The target is a DUF1871 domain-containing protein from Bacteroidota.

Target sequence: MNSIIEKINCILALWNPIGVPQEIAMDEYKDYGSELFKYIDNPDLLMNCLEDILINKLELEYDLTNEIHLQDLKDVRDNIIQVCKPK

Starting antibody Fv, numbered sequentially along each chain: VH: EVQLVESGGGLVQPGGSLRLSCVASGFTFSRYNMNWVRQAPGKGLEWLSYIDHSSSSIYYADSVKGRFTISRDNAKNSMYLQMNSLRAEDTAVYYCVRDESPDDDDDDDDYDESWGQGTLVTVSS VL: DIVMTQSPLSLPVTPGEPASISCRSSQSEGKKQIFIVDWYLQKPGQSPQLLIYLVSKRASGVPDRFSGSGSGTDFTLKISRVEAEDVGVYYCMQIHSGYTFGQGTRLEIK

The predicted pose of the binder on its target:
């Protein structure tokens, strides 16, 4: 078990874009951390991975031209990067 | 049985140096990330430093950065903390803490963290 | 710099009754941070032990009377029915940006 991948999964669960009950959120988002970790050193690729997760895997309505959606996703990306590089 | 045994604590004057050791047994030391945490007498806990299994990622708290150096010798199942330029506020019990192994490919929901019994460092004139 | 503030600092409890400990993180201005919190117990004369990790997951061997919850800057540890063996100092720790412990909550039997 990689604690960094578990931290990434936890960030996704706390963000909870589907809005599932908190007691099941950790299980809902547990499969995406390892893929996101692959791109940790490339913020643009990490953004693409997050967009793919939202749109294609979680099937959420995400609008690339919506400034609120874009900023929300940038905030999540930055938190993922921070947990992997704590200094 | 997982065991972590700290040693090297003692009395030292301000400005002095000490080297702490942590000897591990009961698990494959080279697969695990390790930490140092301290606790001043009657006070709370303070994380100090982290070293991953291969010594490729090392981090320090701002309070000790530049003065303390973490290292490990996987062949000896040991971790070290070199403490230089010691100050009165460094007086504490120092704990060796085992964290998760990044080379372990087990998908395990259990989280197991082990702490030593601590070694006392007293910095006093 | 992240500060973790616990409340209360002293918590006397009658055995069999519930207990609740609060942990609040400081927030950086202009950044939306997603904090992750772990909880530790230090029993008298012992080294600290992990109770709750990643906000809400119980560590191995921790009874189910312990639970963690929270998000944003506010996190809570609950003990549904306090036992005599639960006496000690409880610490929260943020694990998102380095590691920072709260100042501790001393739980005592009334």
């Amino acid at each position: 078990m990689n604690s960094i991948i578990e931290k990434i999964n936890c960030i996704l669960a706390l963000w909870n874009p589907i809005g599932v009950p908190q007691e099941i959120a950790m299980d809902e988002y547990k499969d995406y951390g390892s893929e996101l970790f692959k791109y940790i050193d490339n913020p643009d690729l990490l953004m693409n991975c997050l967009e793919d997760i939202l749109i294609n895997k979680l099937e959420l309505e995400y609008d690339l031209t919506n400034e609120i959606h874009l900023q929300d996703l940038k905030d999540v990306r930055d938190n993922i990067i921070q947990v992997c590089k704590p200094k | 049985e997982v065991q972590l045994v700290e040693s090297g604590g003692g009395l030292v004057q301000p400005g002095g140096s000490l080297r702490l050791s942590c000897v591990a047994s009961g698990f494959t030391f080279s697969r695990y990330n390790m930490n140092w945490v301290r606790q001043a007498p009657g006070k709370g806990l303070e994380w100090l430093s982290y070293i991953d299994h291969s010594s490729s990622s090392i981090y320090y708290a701002d309070s000790v950065k530049g003065r303390f150096t973490i290292s490990r010798d996987n062949a000896k199942n040991s971790m070290y903390l070199q403490m230089n330029s010691l100050r009165a506020e460094d007086t504490a019990v120092y704990y060796c803490v085992r964290d998760e192994s990044p080379d372990d490919d087990d998908d395990d929901d259990d989280y197991d963290e082990s702490w030593g019994q601590g070694t006392l460092v007293t910095v006093s004139s | 710099d992240i500060v973790m503030t616990q409340s209360p600092l002293s918590l006397p409890v009658t055995p069999g009754e519930p207990a609740s400990i609060s942990c609040r993180s400081s927030q950086s201005e202009g950044k939306k941070q997603i904090f992750i919190v772990d909880w530790y117990l230090q029993k008298p004369g012992q080294s600290p032990q992990l109770l709750i990790y990643l906000v809400s997951k119980r560590a191995s061997g921790v009874p189910d009377r312990f639970s963690g919850s929270g998000s944003g800057t506010d996190f809570t540890l609950k003990i549904s029915r306090v036992e005599a063996e639960d006496v000690g100092v409880y610490y929260c720790m943020q694990i998102h940006s380095g590691y920072t412990f709260g100042q501790g909550t001393r739980l005592e039997i009334k």

All structures and binding outcomes described here are predictions drawn from modelled complexes, not measurements.

The first round combines VH D110M with VL K31N/L54Y. Neither VH D110 nor VL K31 has a steady contact, while VL L54, in CDR-L2, lies against target E6, K7 and C10. Predicted binding is about the same, and the starting design remains the incumbent. VL Y54 covers the same three residues, suggesting room for a ring but little use for it. VL G70 gains a backbone hydrogen bond to target Q22, while VL I95 and Y99 lose target K7.

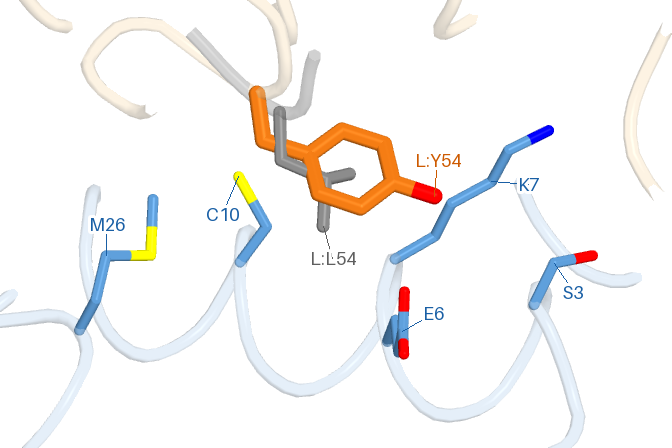
VL L54Y beside target E6, K7 and C10, with the old side chain in gray, the new in orange and target residues in blue. These views use one predicted model apiece and draw its polar contacts as dashes; a bond that most other predictions lack is treated as absent in the text.

Round two introduces VH S101F and VL Q33T/I36E. VH S101 and VL Q33 only graze target M1 and N79, respectively, whereas VL I36, in CDR-L1, rests on K7, C10 and I11. The variant is a much poorer predicted binder. No reliable complex emerges, so its contacts are unknown. Placing a carboxylate against nonpolar C10 and I11 is a plausible cost, although the mutations cannot be separated.

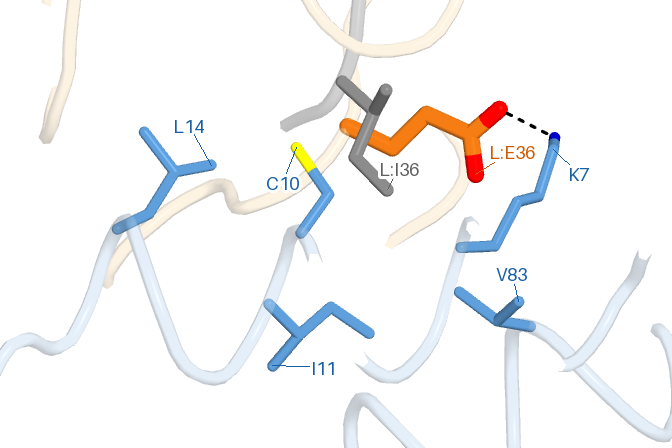
VL I36E with target K7, C10, I11, L14 and V83.

Round three pairs VH Y59L with VL I36F/S97T. VH Y59, in CDR-H2, leans on target P86 and K87, VL I36 sits on K7, C10 and I11, and VL S97 brushes Q82 and P86. This too is a far poorer predicted binder, with no dependable model of the complex. Phenylalanine may be too bulky at VL 36, but either accompanying mutation could contribute.

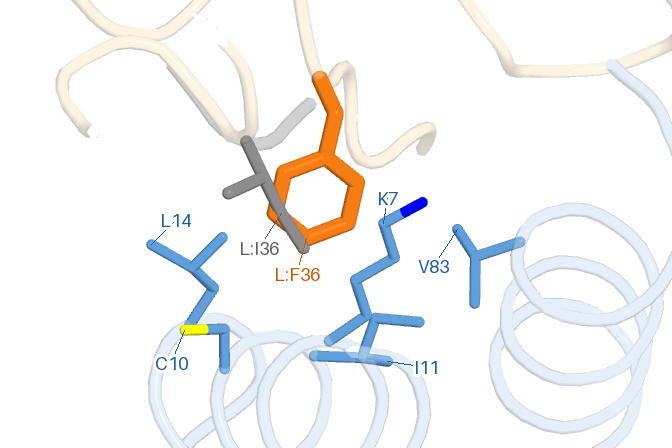
VL I36F with target K7, C10, I11, L14 and V83.

Round four makes the single mutation VH D104P, at a position in the aspartate-rich CDR-H3 that has no stable contact. The result is a better predicted binder and becomes the incumbent. The proline only skims target N2, but VH E100 gains a salt bridge to target K7, which VL I36 and Y99 release. The benefit is probably indirect, since proline restricts the backbone and removes one charge from a crowded acidic loop.

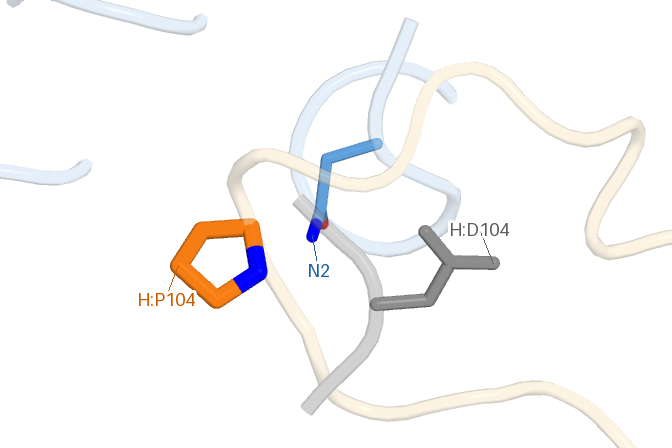
VH D104P near target N2, with the old binder laid onto the new pose.

In round five, VH D110E accompanies VL I34T/I36V. VH D110 lightly touches target M1, N2 and S3. VL I34, in CDR-L1, nestles against I11, L14 and N79, and VL I36 against C10 and I11. The combination is a much poorer predicted binder. VL T34 keeps L14 and a backbone hydrogen bond to N79, and VL V36 keeps C10, but both lose I11. VH E110 makes no lasting contact. Withdrawing nonpolar cover from I11 on both sides is a likely cause.

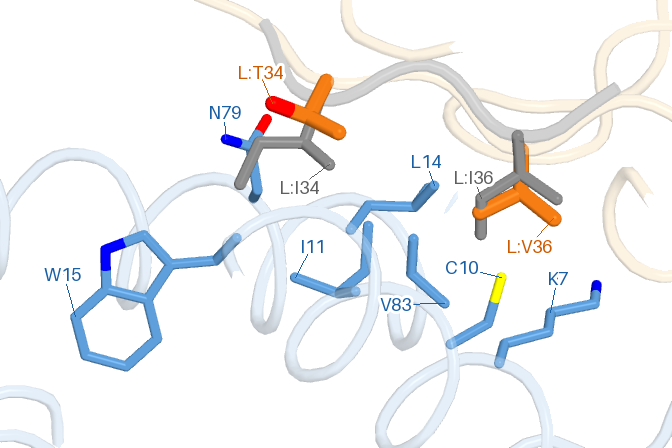
VL I34T/I36V among target C10, I11, L14 and N79.

Round six tests VH S101L with VL Y53F/Y99W. VH S101 grazes target S3, the framework residue VL Y53 grazes E6, and VL Y99 now has no steady partner. The variant is an equivalent predicted binder and is not retained. VH L101 just reaches S3 and I4, VL F53 still skims E6, and VL W99 finds nothing. Added hydrophobicity seems to achieve little at such peripheral positions.

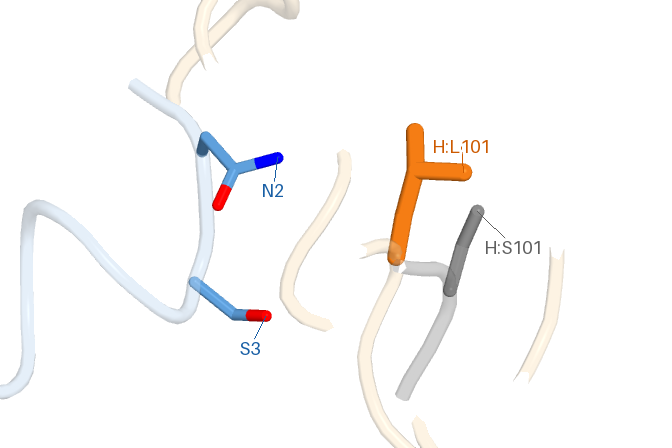
VH S101L near target N2 and S3.

Round seven, VH E100D, shortens the CDR-H3 side chain that forms the salt bridge with target K7. Predicted binding is essentially unchanged, so the incumbent stands. The aspartate gives up the bridge and hydrogen-bonds to target S3, apparently trading one polar interaction for another of similar value.

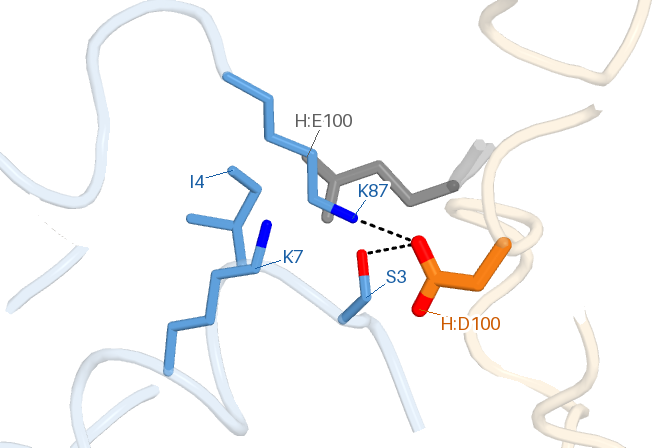
VH E100D with target S3, I4, K7 and K87.

Round eight makes VL Q33I in CDR-L1, where glutamine has only marginal contact with target N79. A better predicted binder results, and the mutation is carried forward. Isoleucine touches N79 just as lightly, and the only new interaction is a backbone hydrogen bond from VH D106 to target N2. The local contacts do not explain the gain, though a β-branched residue might steady the loop beside VL I34.

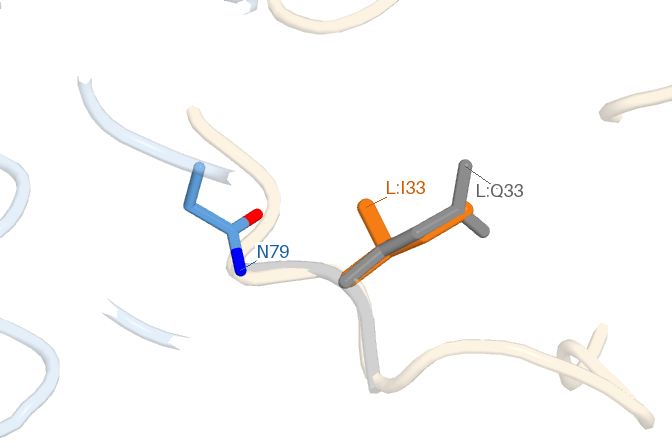
VL Q33I beside target N79.

Round nine joins VH N33Q to VL H96Y/S97G. VH N33 has no regular contact. In CDR-L3, VL H96 hydrogen-bonds to target N79 and lies against Q82 and V83, while VL S97 brushes Q82. The variant is a comparable predicted binder and is set aside. VL Y96 contacts N79 and Q82 without the hydrogen bond, and VL G97 forms a main-chain hydrogen bond with Q82. VL I95 gains target V83, but VL K32 loses its backbone bond to N79. Gains and losses may cancel.

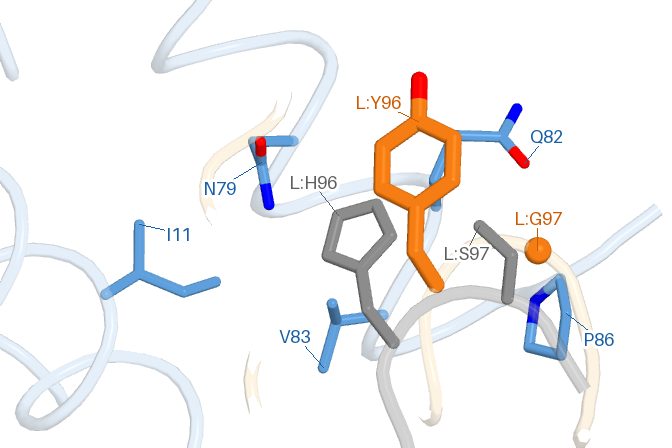
VL H96Y/S97G with target N79, Q82, V83 and P86.

Round ten brings together VH S57D/E100D and VL S97G. VH S57, in CDR-H2, rests on target P86, VH E100 pairs with K7, and VL S97 lightly touches Q82. This is a better predicted binder, and all three mutations enter the incumbent. VH D100 now holds the K7 salt bridge, hydrogen-bonds to S3 and contacts I4, while VH D57 only grazes K85. VL G97 bonds backbone to backbone with Q82 and K87, perhaps because glycine allows a closer approach, and VL I95 gains V83. Since VH E100D was neutral alone and VL S97G appeared in a neutral set, no single mutation can take the credit.

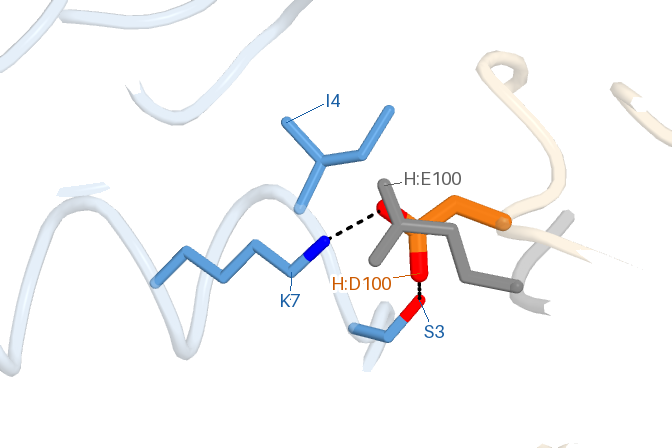
VH E100D with target S3, I4 and K7.

Round eleven isolates VL I36V, trimming the side chain that covers target C10 and I11. The variant is neither a better nor a poorer predicted binder, and isoleucine stays. Valine keeps C10 and loses I11, while VL K31 gains a salt bridge to target D78. This tolerance suggests that the decline in round five owed more to VL I34T, or to the combination, although the incumbent has since changed.

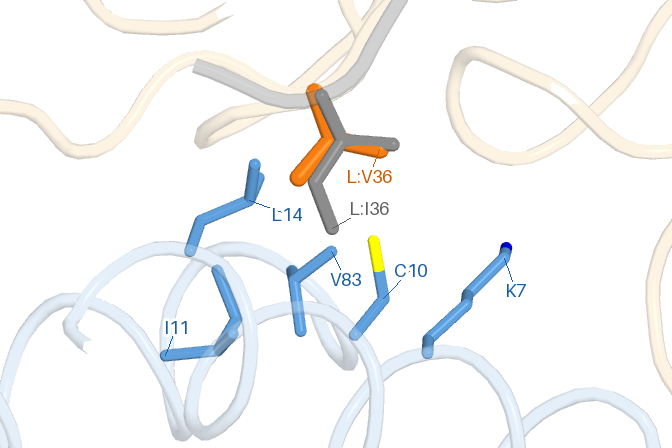
VL I36V with target C10, I11 and their neighbours.

Round twelve applies VH Y50F/Y59M/D110N. Both CDR-H2 tyrosines lie on target P86, VH Y59 also reaches K87, and VH D110 sits near the like-charged E6. Predicted binding holds level, leaving the incumbent in place. VH F50 and M59 settle on K85, VH N110 skims M1 and S3, and VL G97 loses its bond to K87. The target's C-terminal tail appears to accept alternative packing, and removing the charge near E6 brings no net gain in this set.

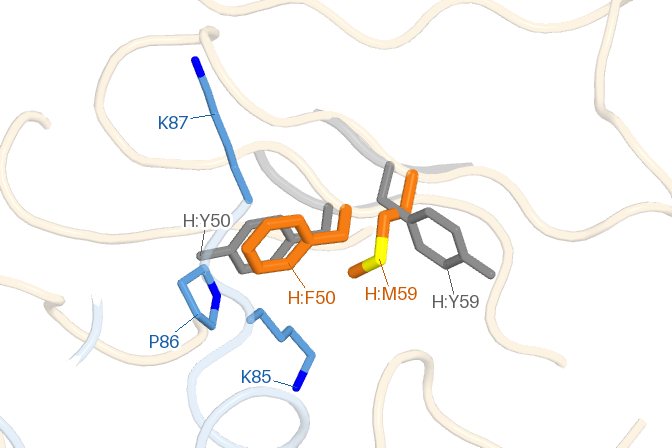
VH Y50F/Y59M beside target K85, P86 and K87.

Round thirteen makes VL Y53K/G97R/G98N. VL Y53 grazes target E6, VL G97 holds the backbone bonds to Q82 and K87, and VL G98 brushes P86. The outcome is a far poorer predicted binder. VL R97 loses both bonds and only skims those residues, VL N98 just reaches K87, and VL K53 finds no steady partner. A new salt bridge from VL K31 to target D78 does not compensate. Replacing both glycines probably hinders the close approach of CDR-L3, and arginine adds positive charge near K87, though neither effect is isolated.

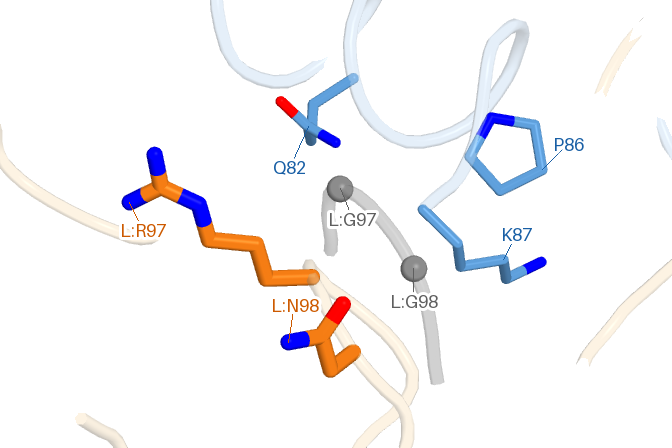
VL G97R/G98N with target Q82, P86 and K87.

Round fourteen changes only VL I34M, at the residue that lies against target I11, L14 and N79 and bonds to N79 through its backbone. Methionine gives a poorer predicted binder and is not kept. It preserves all these contacts and adds W15, so lost contacts cannot be the explanation. A flexible, unbranched chain may fit less snugly or cost more to immobilize.

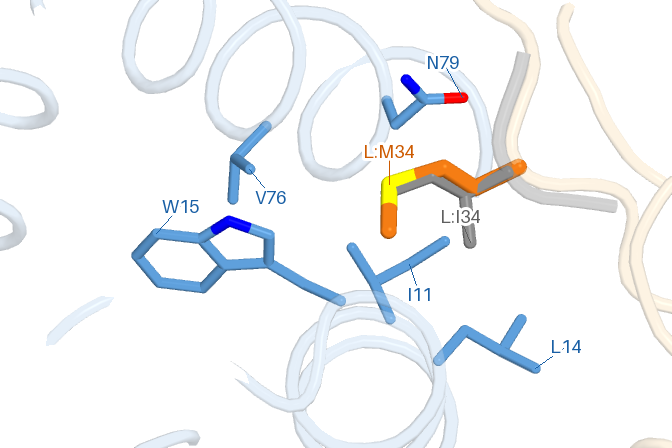
VL I34M among target I11, L14, W15, V76 and N79.

Round fifteen combines VH D57S/D103N with VL I34V. VH D57 grazes target K85, VH D103 has a backbone hydrogen bond to N2, and VL I34 sits on I11, L14 and N79. The variant is a poorer predicted binder. VH S57 loses contact, VH N103 only brushes N2, and CDR-H3 rearranges: VH P102 gains N2 and I4, while VH D100 loses its bond to S3 and VH P104 leaves target F37. VL V34 keeps the same partners but may fill the site less completely. Any of the three could be responsible.

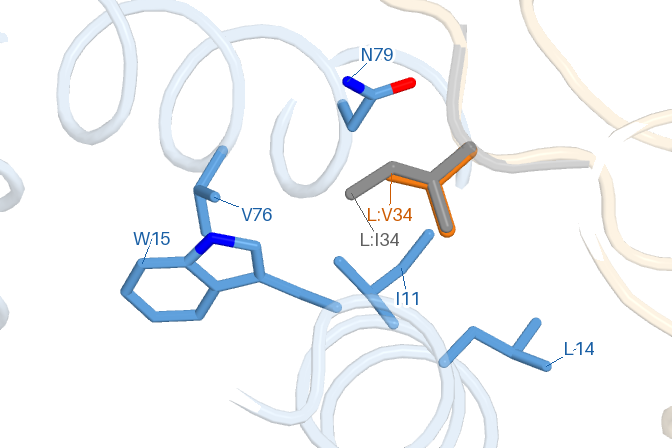
VL I34V among target I11, L14, W15, V76 and N79.

The best design overall is the incumbent from round ten, carrying VH S57D/E100D/D104P and VL Q33I/S97G. It is a much better predicted binder than the starting design, with a confidently modelled interface.

Final sequence: VH: EVQLVESGGGLVQPGGSLRLSCVASGFTFSRYNMNWVRQAPGKGLEWLSYIDHSSSDIYYADSVKGRFTISRDNAKNSMYLQMNSLRAEDTAVYYCVRDDSPDPDDDDDDYDESWGQGTLVTVSS VL: DIVMTQSPLSLPVTPGEPASISCRSSQSEGKKIIFIVDWYLQKPGQSPQLLIYLVSKRASGVPDRFSGSGSGTDFTLKISRVEAEDVGVYYCMQIHGGYTFGQGTRLEIK

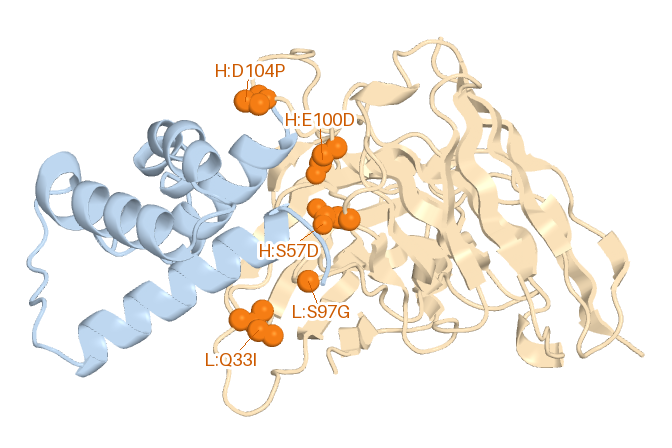
The final complex, with the target in pale blue, the binder in pale orange and side chains that differ from the start as orange spheres.

Against this target, the predictions favor aliphatic side chains over the helical patch of C10, I11 and L14. Isoleucine suits VL 34 best among the residues tried, and isoleucine or valine serves at VL 36. Target N79 is held by the backbones of VL K32 and I34 and by VL H96, with isoleucine preferred to glutamine at VL 33. Glycine at VL 97 supports backbone bonds to Q82 and K87.

Around this core, the favored design has an acidic residue at VH 100 facing target K7, VL K57 paired with target E6, and proline at VH 104. VL 54 and the VH 50 and 59 pair appear more permissive, accepting other sizeable uncharged side chains. The predictions argue against methionine at VL 34 and, less certainly because these came in combinations, against threonine or valine there, glutamate or phenylalanine at VL 36, and large side chains replacing the CDR-L3 glycines.